An arginine stands out from the helical surface of the target, a tellurite resistance methyltransferase TehB-like domain-containing protein from Gammaproteobacteria. It is the only target residue engaged by both chains of the starting antibody Fv, and it lies among glutamates, glutamines and a few nonpolar side chains.

Target sequence: MAEHVESPPAPAQLLEQFLPQLLATVELGEFVDLACGAGQNGLLLAQHGARVCFADRNEEALQRCQTAIERLPTAQQVGIRERVRYWPVDLEVEGENPLAGQSFAAVLVFRYLHRPLIPFLKQTIKPGGLLVYETFTVANRQFGRPNNERFLLQPGELGSWFADWQILHSEELLEQQPVPRAVAQLVARKPG

Starting Fv: VH: QVQLQQPGAELVKPGASVKVSCKASGYTFTSRAMYWVKQRPGQGLEWIGRIYPDDGITNYNQKFKGKATLTVDKSSSTAYMQLSSLTSEDSAVYYCAITKLLTWNVMAYWGQGTSVTVSS VL: DIVMTQSQKFMSTSVGDRVSVTCKASQNINSYLAWYQQKPGQSPKALIYSASKRFSGVPDRFTGSGSGTDFTLTISNVQSEDLAEYFCQQYYSLPLTFGAGTKLELK

Here is the predicted structure of the unmutated complex.
Amino acid sequence: MAEHVESPPAPAQLLEQFLPQLLATVELGEFVDLACGAGQNGLLLAQHGARVCFADRNEEALQRCQTAIERLPTAQQVGIRERVRYWPVDLEVEGENPLAGQSFAAVLVFRYLHRPLIPFLKQTIKPGGLLVYETFTVANRQFGRPNNERFLLQPGELGSWFADWQILHSEELLEQQPVPRAVAQLVARKPG
Amino acid sequence: QVQLQQPGAELVKPGASVKVSCKASGYTFTSRAMYWVKQRPGQGLEWIGRIYPDDGITNYNQKFKGKATLTVDKSSSTAYMQLSSLTSEDSAVYYCAITKLLTWNVMAYWGQGTSVTVSS
Amino acid sequence: DIVMTQSQKFMSTSVGDRVSVTCKASQNINSYLAWYQQKPGQSPKALIYSASKRFSGVPDRFTGSGSGTDFTLTISNVQSEDLAEYFCQQYYSLPLTFGAGTKLELK
Repeated sequence: MAEHVESPPAPAQLLEQFLPQLLATVELGEFVDLACGAGQNGLLLAQHGARVCFADRNEEALQRCQTAIERLPTAQQVGIRERVRYWPVDLEVEGENPLAGQSFAAVLVFRYLHRPLIPFLKQTIKPGGLLVYETFTVANRQFGRPNNERFLLQPGELGSWFADWQILHSEELLEQQPVPRAVAQLVARKPG
Repeated sequence: QVQLQQPGAELVKPGASVKVSCKASGYTFTSRAMYWVKQRPGQGLEWIGRIYPDDGITNYNQKFKGKATLTVDKSSSTAYMQLSSLTSEDSAVYYCAITKLLTWNVMAYWGQGTSVTVSS
Repeated sequence: DIVMTQSQKFMSTSVGDRVSVTCKASQNINSYLAWYQQKPGQSPKALIYSASKRFSGVPDRFTGSGSGTDFTLTISNVQSEDLAEYFCQQYYSLPLTFGAGTKLELK
């Protein structure tokens, strides 16, 4: 039996929807894919010319991001290698700002929630920079995991944290494809 | 801690094939490509190719296409290089190697090498 | 294929000297260059990556420099254990290619 082909997850549709706005931000600075996992979201932006930091505490996950770039055609990968970096980082360290000293033009957060990080996300984004955030809501319990309240947004919660920003998109929705899930989505621009 | 174990020597006849093993330990076998390098006596180093153990995808130096075939056995964390239609030009030391995590195509960990001698 | 040229096959030196090993690429490779040391009967040992960054455990007396097409490995205060063969390798594009080597000998 052929081994499971490493089929990277597709980039999030929310990113593709707001790709023009993200690409208009490239000159402002580096993007970060926080808790990036397989790196499919950051890679989409890197392939379109963004400078991207892949952040995850798991170095093996970061190595999979690098491997995905290594497999690109040579013409594509050379430019991307100059524009990416890998950041092994624990985003849940108590008593510290894990993003201290970092400044990003855009922050991507997908399928990740750590409420103490939110103030630091707001600080680390440059004025005029973008946040793209999508993760599960409590309504997702009807579909299975995650079902722990710590990892689930309450109704309206994501938007409320960024109410003082320019809201480009704010939705809470149920999706049936490719897999049933309940998510909140936010795209916001930092004032200034 | 990272170890790549190769047999020390193989004596083979012209026209035959040989399969050189590289048993890996001390890291997640599927996380990095395995690189293969040839060194003839008194000569420099030649990159043969690499294989990604996760899905078996390979990249070969064109000079070795048809000569070398790279495979892996994930259950035993072992990589293999088969050399076919052996000639005296294939007599060399053959190394397996891997990178350090998060470095690009620089072989930080090397096997001890397998000396292949093709003798009529 | 990118050809890597180490124009000196042999270099004579004395303990305590400063020696420079050169490597020239046939095209711009940015800083995608590594240096390896190989002693008789041993596997190559990676010393330098990204033209100038030392691997862990490599003594400070080994320094790499250069970018583009011209690269140098400098060994300051040469020690007897530094008598080995040195290879450059580009990793800008596949196939990966190596220089022919420079053997450092005691005078």

Target residues carry no prefix, while H: and L: mark the binder's heavy and light chains, each numbered sequentially. All structures and effects on binding are computed, reflecting a model's assessment of the interface rather than any measurement.

That arginine, Arg81, rests against H:Trp104 and hydrogen-bonds to the backbone of CDR-L3. Nearby, CDR-H3 lies across Gln63, Gln66 and Tyr86, CDR-H1 meets Glu60, and CDR-H2 meets Glu70 and Arg71. Each mutant is built on the running best, initially this Fv, and compared with it. Mutations carry forward only when the mutant takes its place.

H:R32D, in CDR-H1, scores far below the starting design. H:Arg32 lies against Gln63, whereas the mutant cannot be placed reliably on the target. Aspartate shortens the side chain and reverses its charge, which probably suits a loop facing the acidic Glu60 poorly.

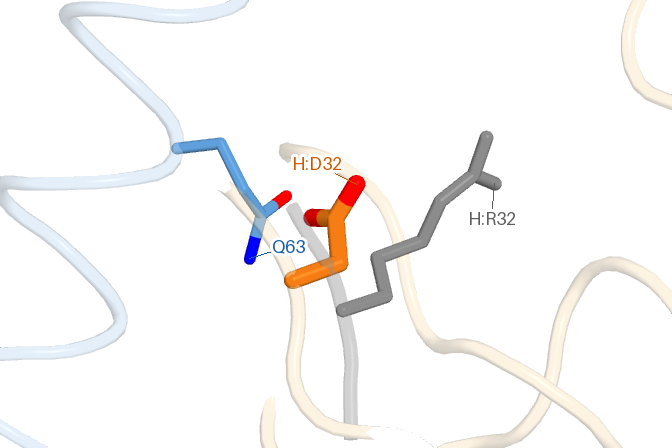
H:R32D beside Gln63, with the old side chain in gray, the new one in orange and the target residue in blue. The close-ups each come from a single predicted structure, whose polar contacts are dashed; the text follows the consensus of the predictions, so the two can differ.

Together, H:S31D and H:L102I are predicted to destabilize the complex. In CDR-H1, the serine's hydrogen bond to Glu60 gives way to an encounter between like charges, although the aspartate gains a salt bridge to Arg64 and a backbone hydrogen bond to Thr67. In CDR-H3, isoleucine keeps the contact with Tyr86, loses Leu62 and moves its backbone hydrogen bond from Gln63 to Gln66. Either repulsion or poorer packing could outweigh the gains.

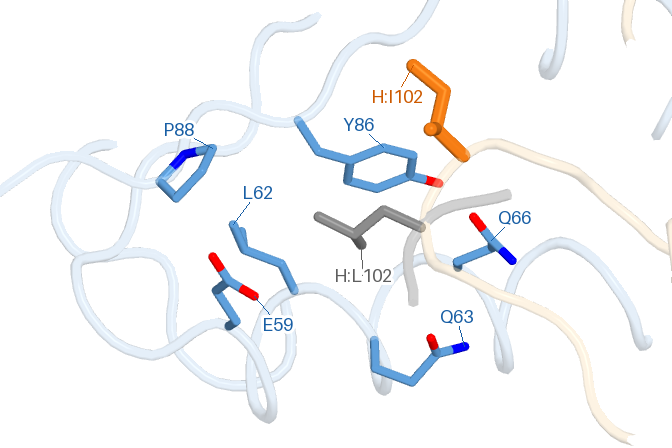
H:L102I among Leu62, Gln63, Gln66 and Tyr86.

The mutant carrying H:T28N and H:L101N scores far below the running best. H:Thr28 in CDR-H1 only grazes Glu60, while H:Leu101 in CDR-H3 rests on both Glu60 and Gln63. Exchanging that leucine for a polar amide seems the likelier cause, but there is no dependable model of the mutant complex to examine.

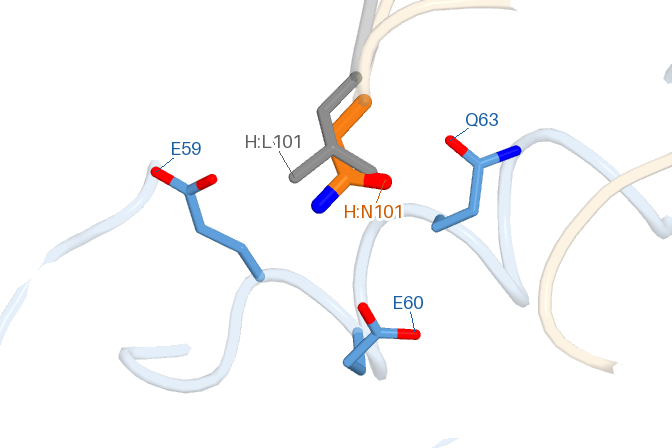
H:L101N with Glu59, Glu60 and Gln63.

Strong destabilization is predicted for H:D55Y with H:L101T. The first mutation removes the CDR-H2 carboxylate that pairs with Arg71, and the second replaces the leucine with a shorter, more polar residue. No convincing binding arrangement emerges, and either loss might be responsible.

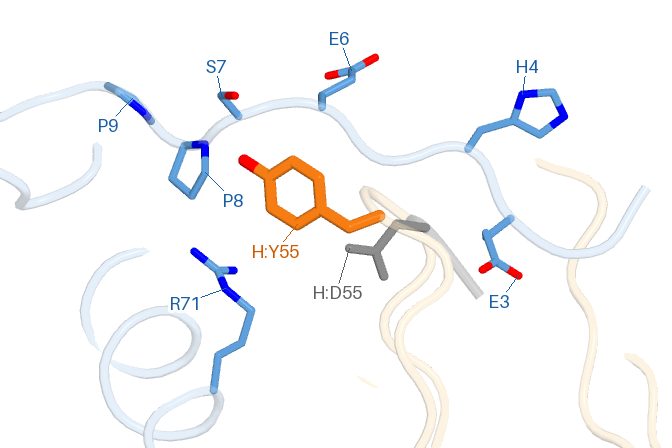
H:D55Y with Arg71 and N-terminal target residues including His4.

Combining H:L101W and H:T103S in CDR-H3 gives a mutant that scores below the running best. Tryptophan spreads over Glu59, Leu62, Gln63, Tyr86 and Pro88, and a salt bridge appears between H:Arg32 and Glu60. However, neighboring H:Leu102 loses its hold on Leu62, Gln63 and Tyr86, and the serine lacks the threonine's backbone hydrogen bond to Gln66. The large ring may win its contacts at the expense of the rest of the loop.

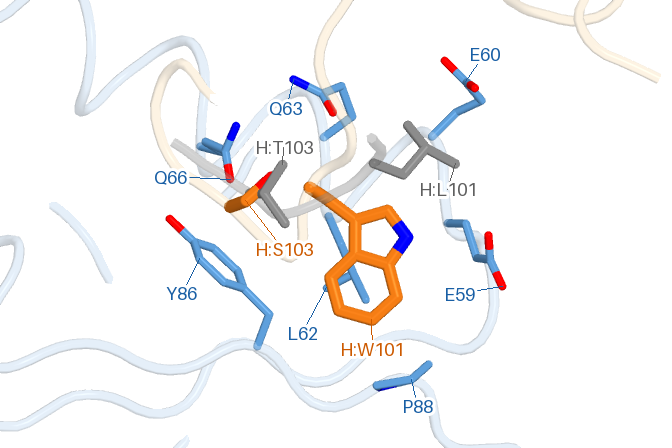
H:L101W and H:T103S with Glu59, Leu62, Gln63, Gln66, Tyr86 and Pro88.

H:D54N with L:Y92G scores about level with the running best. H:Asp54 in CDR-H2 has no persistent partner here, and asparagine only brushes His4 and Arg71. In CDR-L3, glycine gives up the tyrosine's contact with Val78 but retains the backbone hydrogen bond to Arg81, which needs no side chain. New packing of H:Ile57 against Arg71 may offset the loss. Neither mutation is kept.

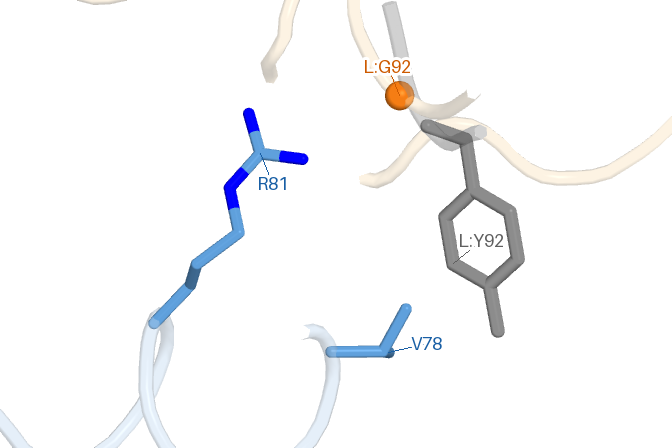
L:Y92G beside Val78 and Arg81.

The pair H:Y52S and L:Y32D is predicted to destabilize the complex severely. H:Tyr52 in CDR-H2 lies on Thr67 and Arg71 and hydrogen-bonds to Glu70, while L:Tyr32 in CDR-L1 covers Arg81 and Glu82. The mutant has no well-defined position on the target, plausibly because two broad rings disappear and a negative charge is introduced near Glu82.

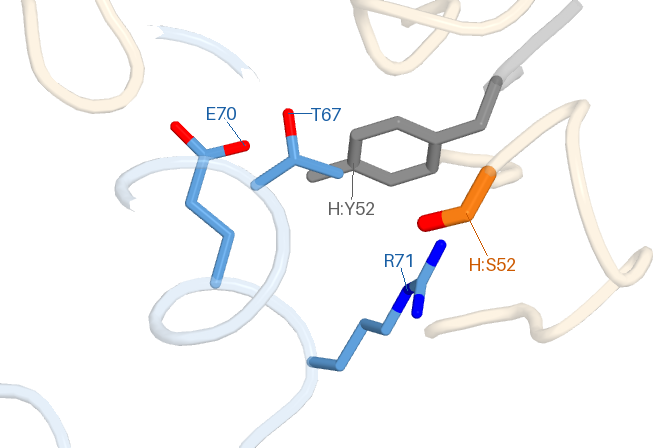
H:Y52S with Thr67, Glu70 and Arg71.

With H:Y52V and L:Y91F, the Fv scores far below the running best. Its placement is again uncertain. L:Tyr91 in CDR-L3 bonds to Arg81 through its backbone, as phenylalanine could also do. Suspicion therefore falls on the valine, which has neither the reach nor the hydroxyl of H:Tyr52, although the pair does not isolate it.

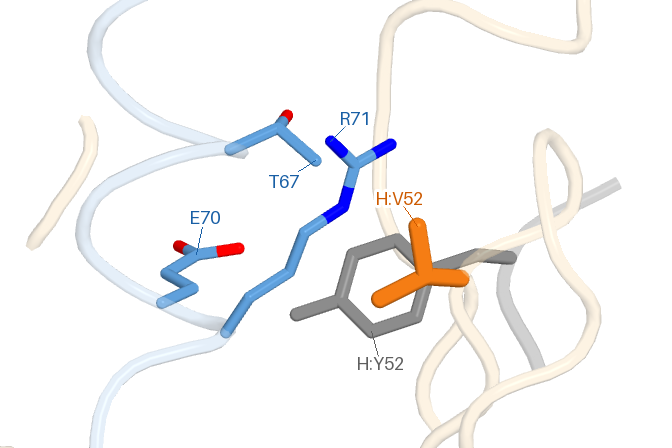
H:Y52V beside Thr67, Glu70 and Arg71.

L:Y91D alone is predicted to stabilize the complex, and the mutant becomes the running best. Aspartate preserves the backbone hydrogen bond to Arg81 and adds a salt bridge. A carboxylate complements the arginine's guanidinium group in both charge and hydrogen bonding, which probably explains the gain. The heavy chain also adjusts: H:Ser31 and H:Lys100 gain backbone hydrogen bonds to Thr67 and Gln66, respectively, while H:Leu102 releases Leu62 and Gln63.

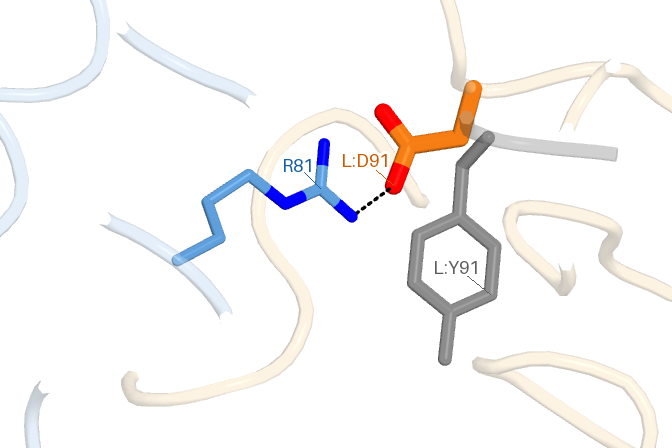
L:Y91D beside Arg81.

H:Y52Q with H:L101Y scores far below this new running best. Glutamine can form hydrogen bonds but lacks the flat ring that H:Tyr52 lays on Thr67 and Arg71. H:Leu101, now seated against Leu62, Gln66 and Tyr86, may leave too little room for a tyrosine. Both readings are tentative, since the mutant complex cannot be modelled with confidence.

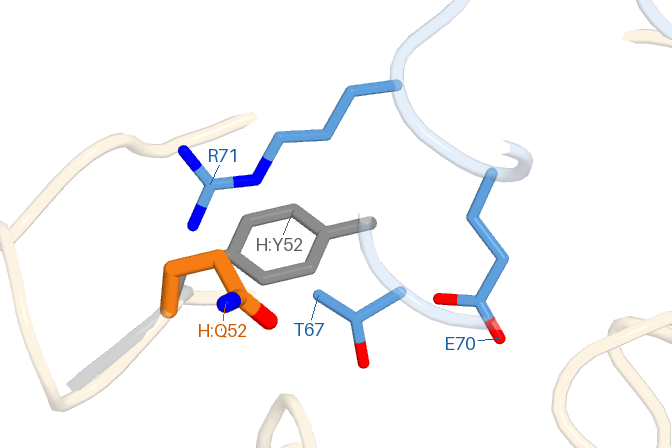
H:Y52Q laid onto the earlier design's pose, with Thr67, Glu70 and Arg71.

The combination of H:S31Y and L:L94T scores above the running best, and both mutations carry forward. Where serine touches Gln63, tyrosine lies against Glu60 and Arg64, keeping the backbone hydrogen bond to Thr67. A neutral ring can cover these oppositely charged residues without repelling either, unlike the earlier aspartate. H:Thr28 gains a backbone hydrogen bond to Glu60, although Glu70 loses its bond to H:Tyr52. Neither L:Leu94 nor L:Thr94 in CDR-L3 makes lasting target contact, so the tyrosine is the likelier, though unproven, contributor.

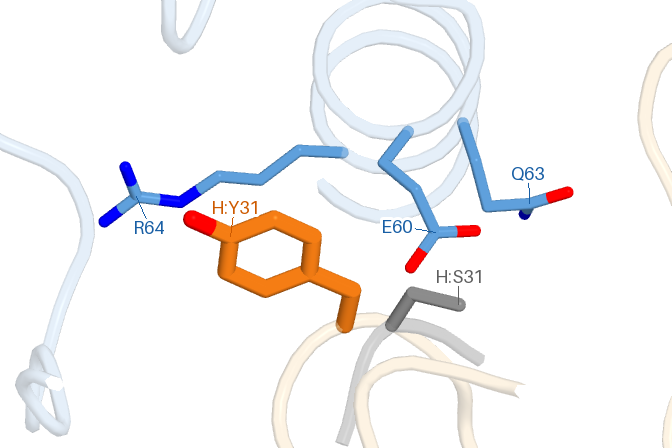
H:S31Y with Glu60, Gln63 and Arg64.

H:W104I and L:Y32M together are predicted to stabilize the complex, and both are kept. In CDR-H3, isoleucine gives up the tryptophan's reach to Val84 and Tyr86 but still meets Gln66, Ile69 and Arg81, adding contact with Glu70 and a backbone hydrogen bond to Arg81. In CDR-L1, flexible methionine stays against Val78 and Arg81 and replaces the hydrogen bond to Glu82 with packing. H:Tyr52 recovers its bond to Glu70, which H:Tyr35 now also touches. The slimmer side chains may let the loops settle closer, though their separate shares are unknown.

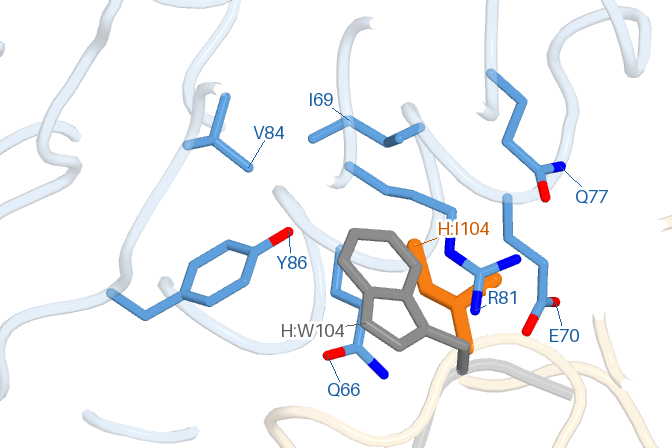
H:W104I among Gln66, Ile69, Glu70, Arg81, Val84 and Tyr86.

Predicted stability is essentially unchanged by H:T99V, which is not adopted. At the base of CDR-H3, threonine and the similarly shaped valine both merely skim Gln63, Gln66 and Glu70. The hydroxyl seems dispensable, and the loss of H:Tyr35 packing against Glu70 has no evident cost.

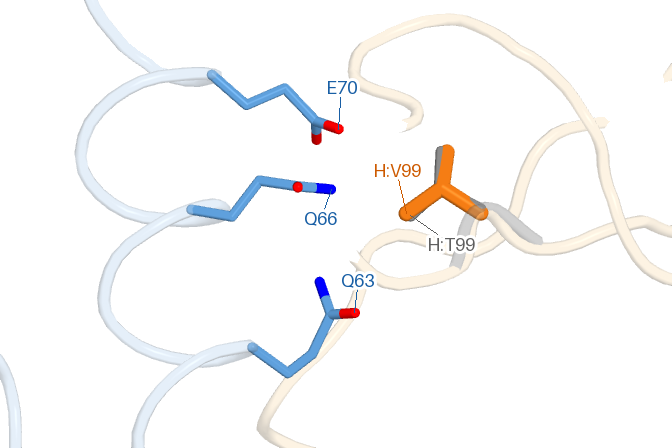
H:T99V with Gln63, Gln66 and Glu70.

The mutant with H:L101F and L:Y92A scores far below the running best. Leucine's contacts with Leu62, Gln63, Gln66 and Tyr86 vanish, and phenylalanine finds no regular partner. Alanine cannot match the coverage of Thr74 and Val78 that L:Tyr92 now provides. The Fv shifts on the target and loses the H:Arg32 salt bridge to Glu60, suggesting that a local misfit spreads across the interface.

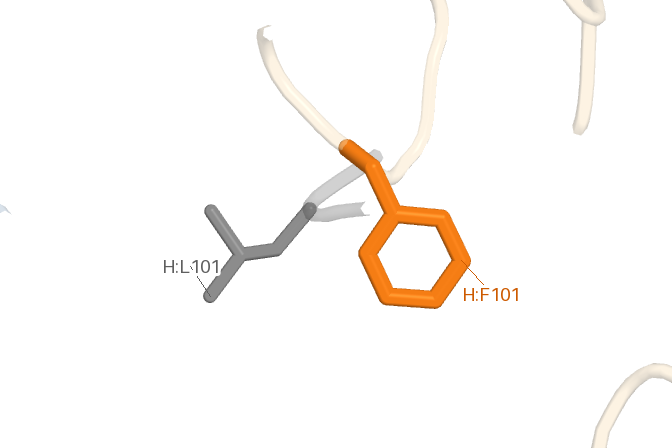
H:L101F with the old binder laid onto the new pose, where no target residue is near enough to be drawn.

H:N105Y with L:M32L is predicted to destabilize the complex greatly. In CDR-H3, tyrosine retains the asparagine's hydrogen bond to Gln77 and also presses against Glu70, which loses its bond to H:Tyr52 and pairs with H:Arg50. Leucine keeps only Arg81 of the methionine's partners. Crowding near Glu70 or thinner light-chain packing could account for the decline.

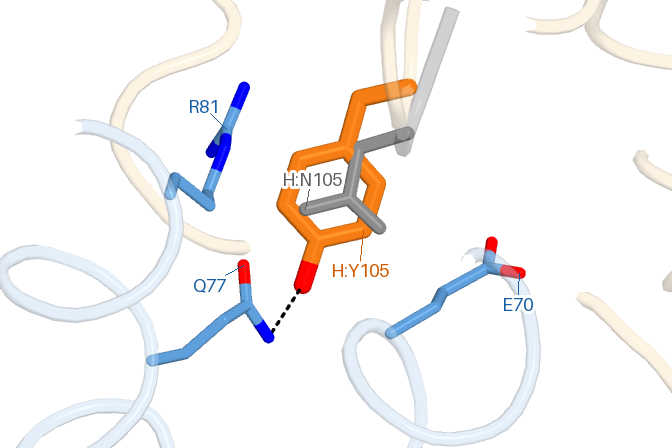
H:N105Y with Glu70, Gln77 and Arg81.

On its own, H:D55G scores far below the running best. Glycine removes the salt bridge to Arg71, and a second bridge, by now formed by H:Asp54, disappears with it. The Fv moves, and H:Leu101 leaves Gln66. This single mutation suggests that H:Asp55 helps orient the whole binder, although glycine may also loosen CDR-H2.

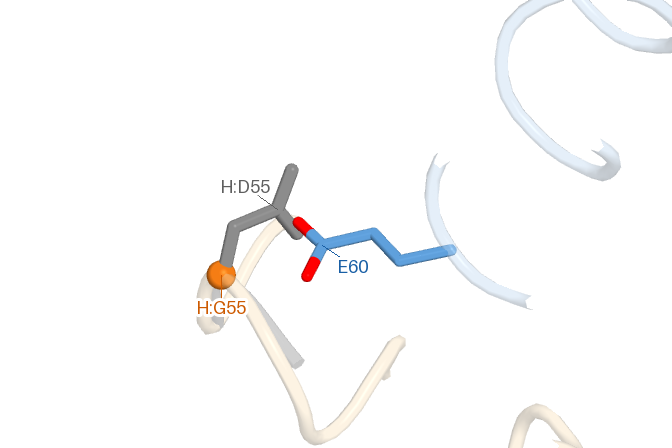
H:D55G with the old binder laid onto the new pose and Glu60 drawn.

For H:N105H with L:Y92G, a large destabilization is predicted. Histidine leans on Glu70 and forfeits the hydrogen bond to Gln77, while glycine leaves Thr74 and Val78 almost uncovered. Glu82 also loses its contacts with L:Asn30 and L:Met32. The earlier tolerance of L:Y92G points toward the histidine, but the tyrosine may matter more in this altered interface.

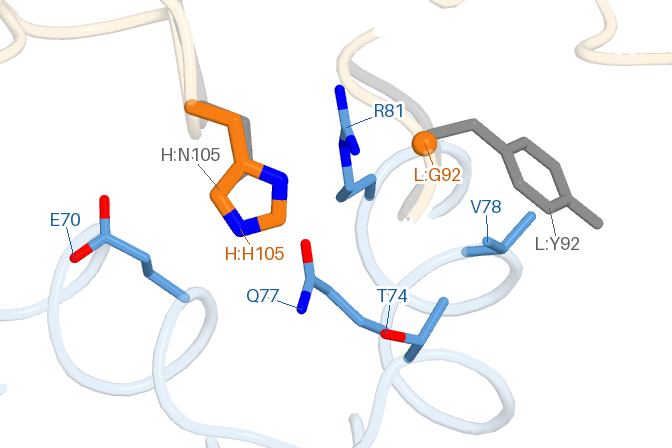
L:Y92G and H:N105H with Glu70, Thr74, Gln77, Val78 and Arg81.

The best design overall carries H:S31Y, H:W104I, L:Y32M, L:Y91D and L:L94T, and it scores far above the starting Fv, with a confidently modelled interface.

Final Fv: VH: QVQLQQPGAELVKPGASVKVSCKASGYTFTYRAMYWVKQRPGQGLEWIGRIYPDDGITNYNQKFKGKATLTVDKSSSTAYMQLSSLTSEDSAVYYCAITKLLTINVMAYWGQGTSVTVSS VL: DIVMTQSQKFMSTSVGDRVSVTCKASQNINSMLAWYQQKPGQSPKALIYSASKRFSGVPDRFTGSGSGTDFTLTISNVQSEDLAEYFCQQDYSTPLTFGAGTKLELK

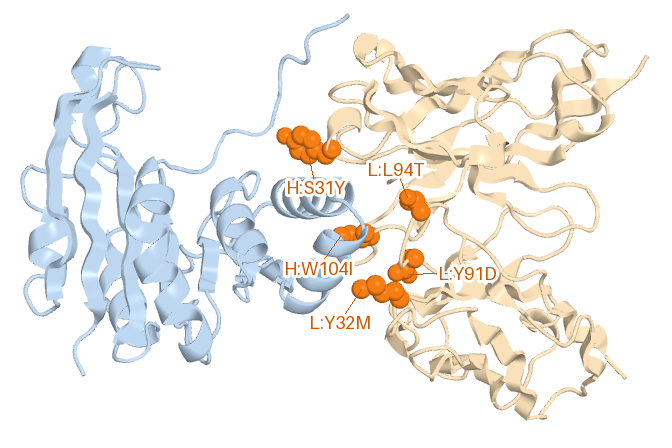
The final complex, with the target in pale blue, the binder in pale orange and side chains that differ from the start as orange spheres.

The predictions favor a binder that answers the target's charges: L:Asp91 for Arg81, H:Asp55 supported by H:Asp54 for Arg71, and H:Arg32 for Glu60. Between these anchors they favor medium-sized aliphatic side chains, with H:Leu101 and H:Leu102 near Tyr86 and H:Ile104 against Ile69, on a loop that makes backbone hydrogen bonds to Gln63, Gln66 and Arg81. Aromatic rings suit the helical surface, where H:Tyr31 covers Glu60 and Arg64 and H:Tyr52 engages Thr67, Glu70 and Arg71. The preferred design also offers the small amide of H:Asn105 to Gln77 and the pliable L:Met32 to Val78, Arg81 and Glu82.

The same predictions argue against acidic residues in CDR-H1 near Glu60 and against removing H:Asp55. On the less direct evidence of paired mutations, they also discourage losing the H:Tyr52 ring, enlarging H:Asn105, or replacing H:Leu101 with a polar or aromatic residue, even one that adds contacts of its own.